Biochemist: The target is inositol-1-monophosphatase from Sphingomonadaceae: MRDYRQLDSAVSGLMRSVAGAVILPRFRNLASGEIAEKSPGEIVTVADREAEERLAAGLAALDGGVRIVGEEACAADPALLRDLGRGAAWLVDPLDGTANFAAGRQPFGMIIALAVDGVVEAGWLYDPVADRMCHAIRGGGAFIGGRPLRTWPARRRRPIAALATQFMAPELRDDFHRRADGMFDRVPIPRCAAEHYPRLCLMQNDVAMFQRTLPWDHAAGALLLMEAGGRVARWDGGDYRIDDGKAGLLATASPALWEDARAALFEEAEREAVPALAVA

The starting design is an 89-residue minibinder: SEKLERLEKAFEELLKKIKNKSAIKMLKMKFKTFIAIFKEKEEKGDDDYEDAFEAADFNLYQVVMNNKLTDEEIKELQKFVKELKEILN

Predicted structure:
């Protein structure tokens, strides 16, 4: 626990500084409803790029020997994807929840993870508007605002599920929703991984399902939930690794719920449903 | 529709430039899902196609991590994604 305080202070301080300089001013403009010279999408693009640059510079100042991996960096150098399982890397998503942000709405967030040899060692999920900092250290627990974050055994007869099915083909989505409604009370998704995972840790939701699981979006949140006492795994039950090239995660606040939720949502993988869902 | 034809033509041109058979199979599955969501958006008068792009995972993660693509094939895939965005604005 002591070994993580300096790292947490440095990374969370950097995240707050960059969000305050780059993200929040642009959000206030978008939320005001004022017509700007740049479109909302262009504003998001500039904010995302500038925030990634500043986060990368700050992280490099902490340890120049650790690579910086994010969406912009990987677009410029796809070889970064092939090396995710080797050595140390900072995984950076400077602005998660971009559709919400562009629309002048919450939630949106900033996500950083540290991975070593493909294993997530630390993670931070920050909501700039709420000034909510969640972080986790592997083997060291999960925290919100510096206080321990722990989940409880599932208590609801009908678990609350936030299922990210908007990426599924429509007919597959309808069938999935029918099966899910047999067991769960579905709620709207926040369209922001930086919000999904804290909601699970706070027991506001019991289950989240994700189809697209880019490592800079999901590595920190998966660690946070697991360190809080939940479970995150691939839909086939396999361990989550940032370098496994797979899609699909099922996350539950209670580990005991995970197998029942998997069975209810992903019956026997009929006719390649698992690969099709992972691609969709 | 005109957009649909342009999207399909762009994909056909991409496939002529990819020799990796497992990548072709994966790209066909991704494009099928992309088109299904695109058509749903068109039917509903929804011009926000971001879900379709995200469903296809055109950030290269799955395609690059699971296939030994040449540098040229990766560049063609990136060019294809850019072309799709231009078609859809």
């Amino acid at each position: 626990m002591r070994d993580y305080r300096q790292l947490d202070s440095a990374v969370s301080g950097l995240m707050r500084s960059v969000a305050g300089a780059v993200i929040l001013p642009r959000f206030r403009n978008l939320a005001s409803g004022e017509i700007a010279e740049k479109s909302p999408g262009e504003i998001v693009t500039v904010a995302d790029r500038e925030a990634e640059e500043r986060l990368a510079a700050g992280l490099a100042a902490l340890d120049g020997g650790v690579r910086i991996v994010g969406e912009e960096a990987c677009a410029a150098d796809p070889a970064l994807l092939r090396d995710l399982g080797r050595g140390a890397a900072w995984l950076v998503d400077p602005l998660d929840g971009t559709a919400n942000f562009a629309a002048g709405r919450q939630p949106f967030g900033m996500i950083i993870a540290l991975a070593v040899d493909g294993v997530v060692e630390a993670g931070w999920l920050y909501d700039p508007v709420a000034d909510r900092m969640c972080h986790a250290i592997r083997g060291g627990g999960a925290f919100i605002g510096g206080r321990p974050l722990r989940t409880w055994p599932a208590r609801r007869r009908r678990p609350i599920a936030a299922l990210a099915t908007q990426f599924m083909a429509p007919e597959l989505r309808d069938d999935f929703h029918r099966r899910a409604d047999g067991m769960f009370d579905r709620v709207p998704i926040p369209r922001c991984a930086a919000e999904h995972y804290p909601r699970l840790c706070l027991m506001q939701n019991d289950v989240a399902m994700f189809q697209r699981t880019l490592p800079w979006d999901h590595a920190a949140g998966a660690l946070l939930l697991m360190e809080a006492g939940g479970r995150v795994a691939r839909w086939d039950g396999g361990d989550y690794r940032i370098d496994d090239g797979k899609a699909g995660l099922l996350a539950t606040a209670s580990p005991a719920l995970w197998e029942d939720a998997r069975a209810a949502l992903f019956e026997e993988a009929e006719r390649e449903a698992v690969p099709a869902l992972a691609v969709a | 529709s005109e957009k649909l034809e342009r999207l399909e033509k762009a994909f056909e041109e991409l496939l002529k430039k990819i020799k990796n058979k497992s990548a072709i199979k994966m790209l066909k599955m991704k494009f099928k899902t992309f088109i299904a969501i695109f058509k749903e958006k068109e039917e509903k008068g929804d011009d926000d196609y971001e879900d379709a792009f995200e469903a296809a995972d055109f950030n290269l993660y799955q395609v690059v991590m699971n296939n030994k693509l040449t540098d040229e094939e990766i560049k063609e895939l990136q060019k294809f994604v850019k072309e799709l965005k231009e078609i859809l604005n």

How does it sit?

Structural biologist: Mainly on helix 3, whose Y61 lies among target L81, L84, L214, P215 and G245. Binder D51 forms a salt bridge with target R191, and helices 2 and 4 add further contacts. All structures and effects on binding here are computed, not measured.

Biochemist: Binder L60, in helix 3, rests against target P78. Does L60V make it bind better?

Structural biologist: Yes, predicted binding goes up, making this the running best. Valine still touches P78, while binder F58 gains contact with target R212 and T213. The smaller side chain may let the helix settle differently.

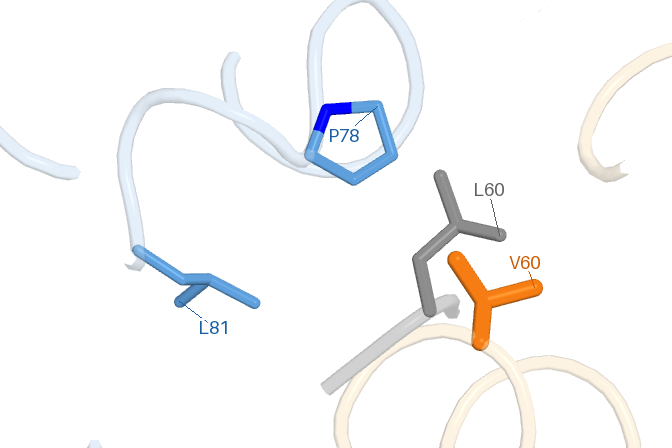
L60V beside target P78 and L81, with the old side chain gray, the new one orange and target residues blue. The close-ups each come from a single predicted structure, whose polar contacts are dashed; some don't hold up in repeat predictions, and the text doesn't count them.

Biochemist: Binder M29, in helix 2, has no steady target contact. Does M29E enhance binding?

Structural biologist: No, predicted binding is essentially unaltered. Glutamate finds no steady partner either, which probably explains why the charge matters little. M29 stays.

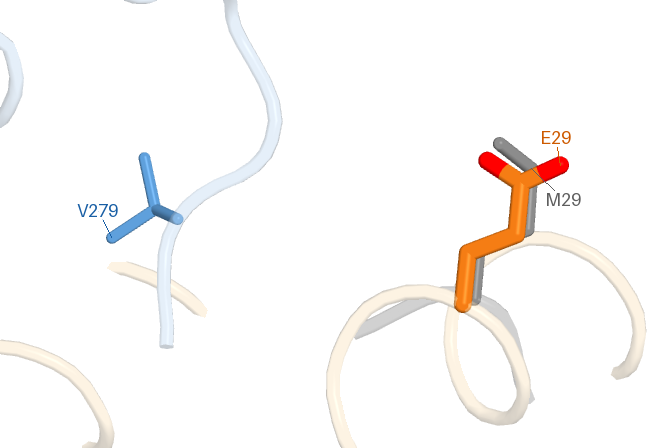
M29E near target V279.

Biochemist: Binder F58, in helix 3, lies against target R212, T213, L214 and A247. Would F58I bind more weakly than the running best, or more strongly?

Structural biologist: Far more weakly, by prediction. Isoleucine holds none of those contacts. It is hydrophobic too, but apparently lacks the ring's reach and flat face.

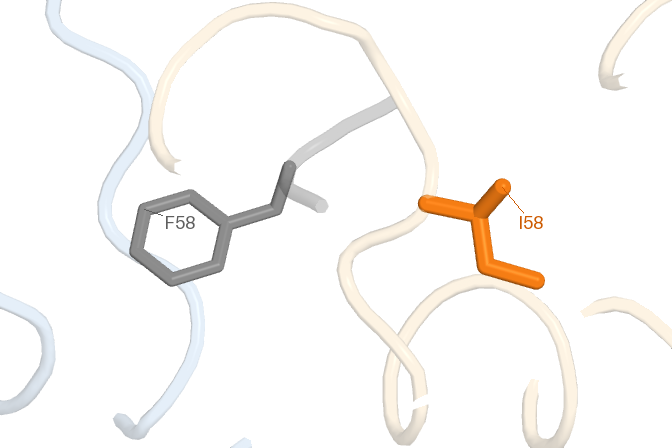
F58I, with the old binder laid onto the new pose and no target residue close enough to draw.

Biochemist: Binder Y61 touches target L81, L214, P215 and G245, and hydrogen-bonds to the I242 backbone. After Y61V, how well does it bind?

Structural biologist: Less well than before, the prediction says. Valine meets target C74, L81 and W216, and the pose shifts. Tyrosine's ring and hydroxyl probably help fix the binder's position, and valine has neither.

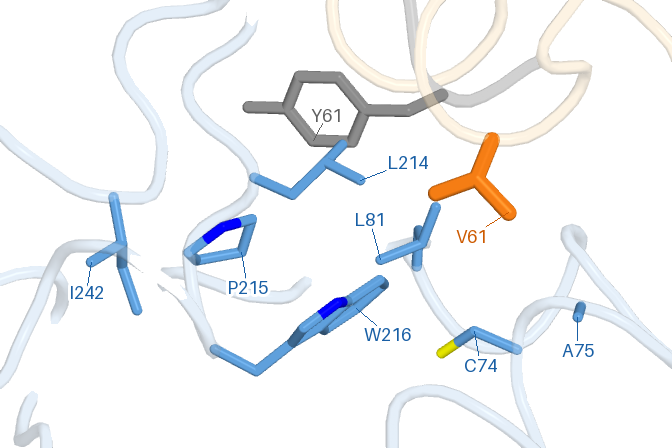
Y61V among target C74, L81, L214, P215, W216 and I242.

Biochemist: Binder Q78, in helix 4, touches target P78 and hydrogen-bonds to the target's A75 backbone. Claim: Q78W and the running best bind about equally. True or false?

Structural biologist: False; the candidate is predicted to bind worse. Tryptophan lies against target E71, C74 and A75 without the hydrogen bond, and binder F58 loses target T213. The bulk may disturb packing elsewhere.

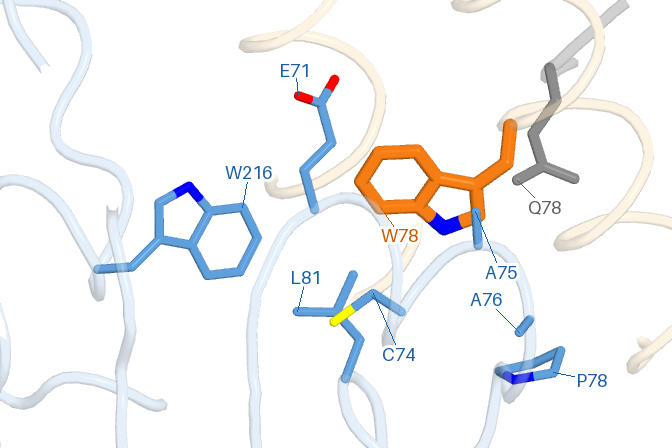
Q78W beside target E71, C74, A75 and P78.

Biochemist: In helix 3, F58 covers the target's R212 loop and V64 touches target P78. Would F58V with V64F be expected to raise or lower binding?

Structural biologist: Lower it, by a lot. V58 keeps only target R212, F64 meets target L81, and binder Y61 and Q62 lose target G245. Given F58I, I suspect the missing ring at 58, though the two substitutions aren't separated.

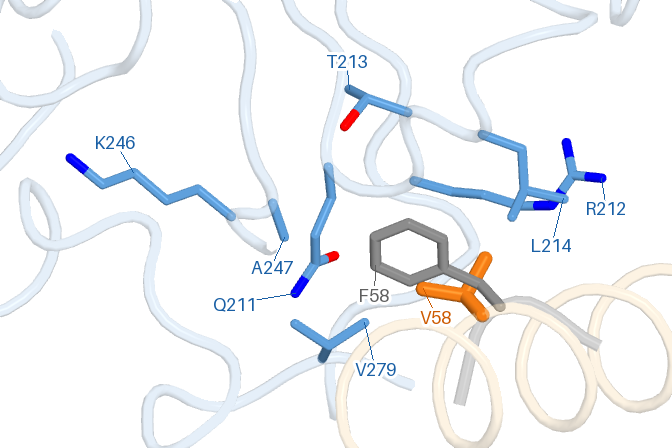
F58V with target R212, T213, L214 and A247.

Biochemist: Neither L14 in helix 1 nor F53 in helix 3 steadily touches the target. Do L14V and F53K together make the binder bind better?

Structural biologist: Yes, computed binding goes up, and both join the running best. K53 hydrogen-bonds to the backbone of target G41, and binder E50 gains a hydrogen bond to target T98. Lysine's long, polar side chain may help, but neither substitution can take the credit alone.

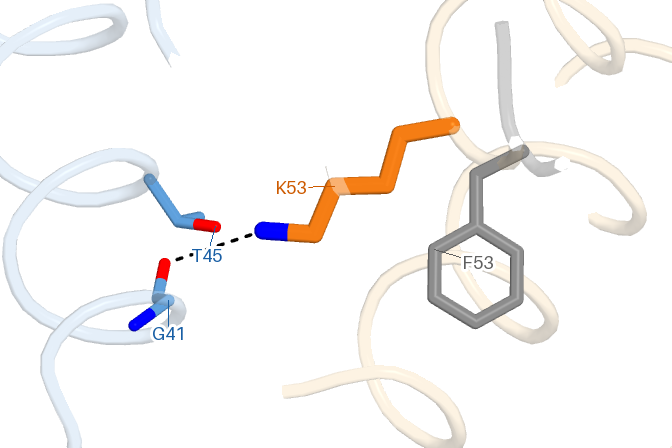
F53K near target G41 and T45.

Biochemist: Binder Q62, in helix 3, hydrogen-bonds to the backbone of target G245. Does Q62L enhance binding?

Structural biologist: No, modelled binding is about the same, so Q62 stays. Leucine gives up the bond and leans on target K246, perhaps an even trade.

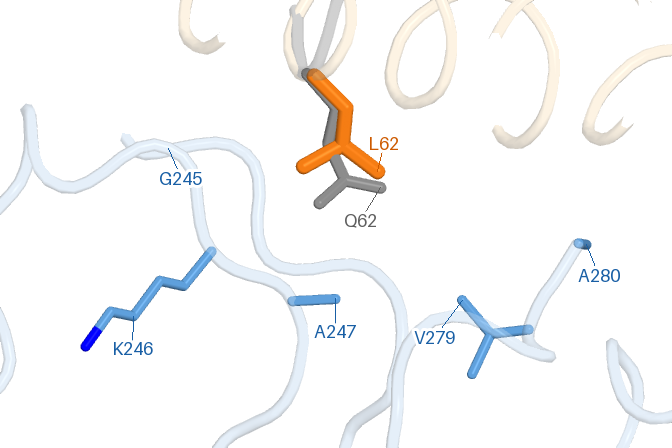
Q62L beside target G245, K246 and A247.

Biochemist: Binder N66, in helix 3, also bonds to that G245 backbone, and binder Q78 now rests on target C74 and A75. Would N66R with Q78M bind more weakly or more strongly?

Structural biologist: Probably neither; the prediction is roughly equal, and the pair isn't kept. R66 touches G245 and bonds to the backbone of target D244, while M78 keeps glutamine's neighbours. Slender methionine may fit where tryptophan is too bulky.

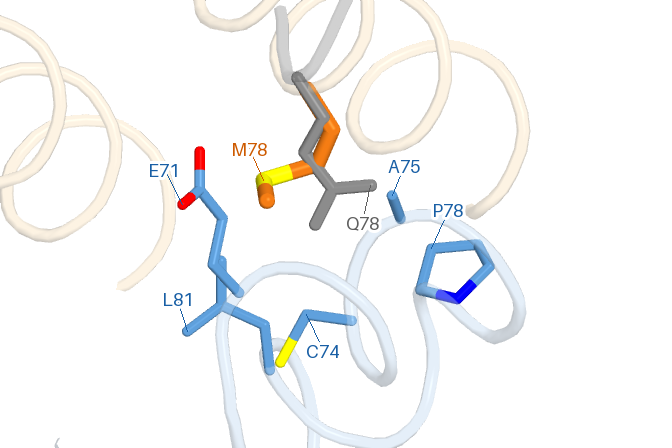
Q78M beside target C74, A75 and P78.

Biochemist: Binder K85, in helix 4, forms a salt bridge with target E71. After K85R, how well does it bind?

Structural biologist: About as well as before, by prediction. Arginine preserves the positive charge and the bridge, so either residue seems to serve. K85 stays.

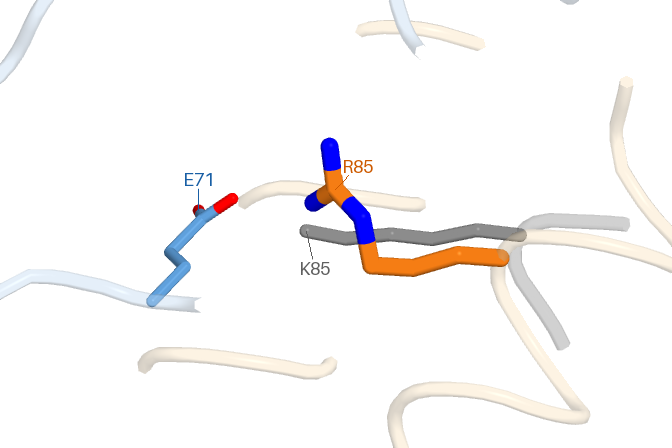
K85R with target E71.

Biochemist: Also in helix 4, I74 contacts target P78, and K82 only grazes target E72 and A75. Claim: I74A with K82H binds about as well as the running best. True or false?

Structural biologist: True, as computed, and neither is carried forward. Alanine still reaches P78, and histidine settles against A75. That suggests the P78 contact doesn't require a large side chain at 74.

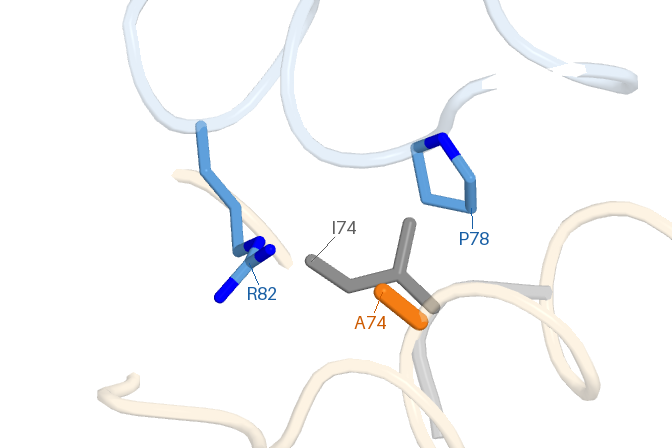
I74A near target P78 and R82.

Biochemist: Binder A55, in helix 3, currently touches target R212. Relative to the running best, would A55L be expected to raise or lower binding?

Structural biologist: Raise it, most likely, and this becomes the running best. Leucine lies against target F167, while binder T33 and D51 pick up target A169 and Q166, respectively. Covering the aromatic ring with a larger hydrophobic group may outweigh the losses, which include binder D48's salt bridge to target R191.

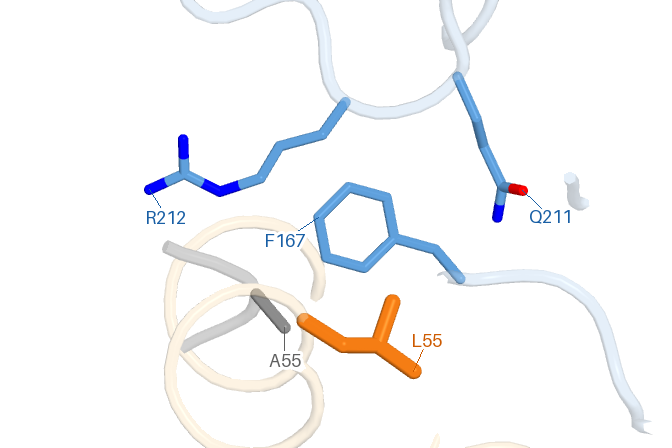
A55L with target F167, Q211 and R212.

Biochemist: Next door, binder E54 contacts target F167 and R212, and its backbone hydrogen-bonds to R212. Does E54W improve binding?

Structural biologist: No, it is predicted to bind worse. Tryptophan keeps both neighbours, adds target T213 and L214, and hydrogen-bonds to target D217. But the pose shifts, and binder Y61 loses target L81. Making room for the large ring may cost more than the local contacts return.

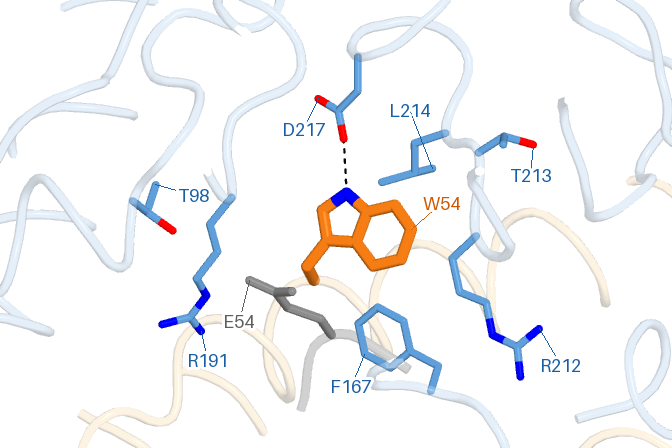
E54W among target F167, R212, T213, L214 and D217.

Biochemist: Binder F58 still sits against target R212, T213, L214 and A247. Does F58Q enhance binding?

Structural biologist: No, it sharply reduces predicted binding. Glutamine touches R212 and hydrogen-bonds to the T213 backbone, but loses L214 and A247. A polar bond seems a poor replacement for the ring's broad packing, which isoleucine and valine also fail to supply.

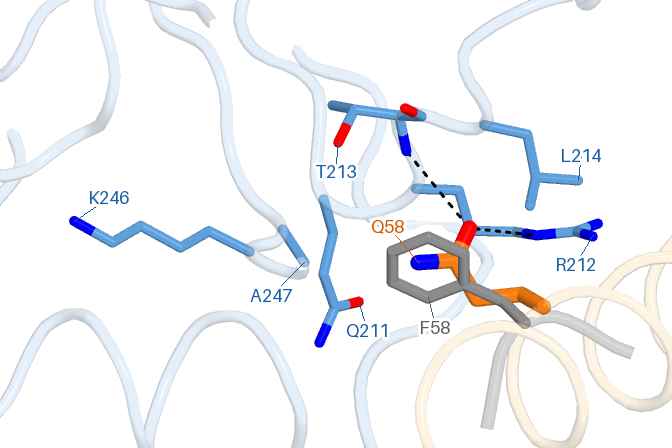
F58Q with target R212, T213, L214 and A247.

Biochemist: Binder A36, in helix 2, just brushes target P170. Would A36S bind more weakly than the running best, or more strongly?

Structural biologist: Probably neither; they are computed to be roughly equal, so A36 stays. Serine only skims target A169 and P170, presumably too lightly for its hydroxyl to matter.

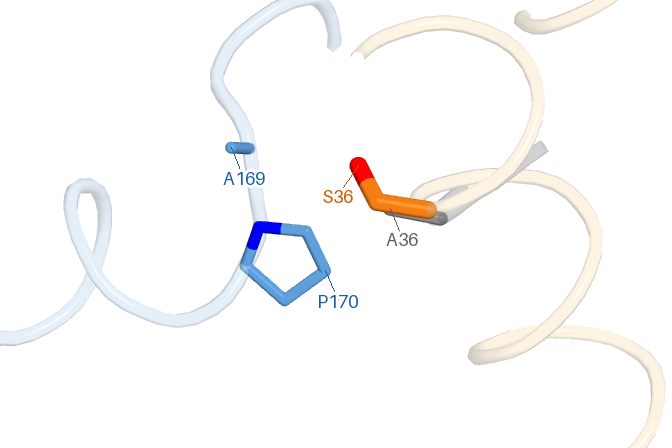
A36S near target A169 and P170.

Biochemist: Which candidate is best overall?

Structural biologist: The one carrying L14V, F53K, A55L and L60V. It is predicted to bind far better than the start, with a confidently modelled interface: SEKLERLEKAFEEVLKKIKNKSAIKMLKMKFKTFIAIFKEKEEKGDDDYEDAKELADFNVYQVVMNNKLTDEEIKELQKFVKELKEILN

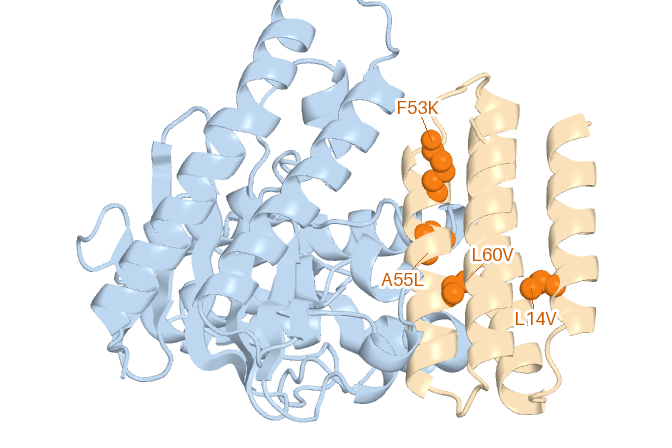
The whole final complex, with the target pale blue, the binder pale orange and side chains that differ from the start as orange spheres.

Biochemist: So what does this target want from a binder?

Structural biologist: The predictions favor an interface built on helix 3, with phenylalanine at 58 against target R212, T213, L214 and A247, and tyrosine at 61 against target L81, L214 and P215. They prefer leucine to alanine at 55, beside target F167, and valine to leucine at 60. Binder V14 and K53 are favored as a pair, though neither holds a steady contact in the final complex.

Around that centre, binder M65 covers target L81 and L84, binder Q62 and N66 bond to the target's G245 backbone, and binder E40, D51 and D71 pair with target R173, R191 and R82, respectively. The substitutions at binder 29, 36, 62 and 85 look neutral, as do the pairs N66R with Q78M and I74A with K82H.

The predictions disfavor replacing the ring at 58 with a branched or polar side chain, shrinking 61 to valine, and putting tryptophan at 54 or 78, where new local contacts come with losses elsewhere.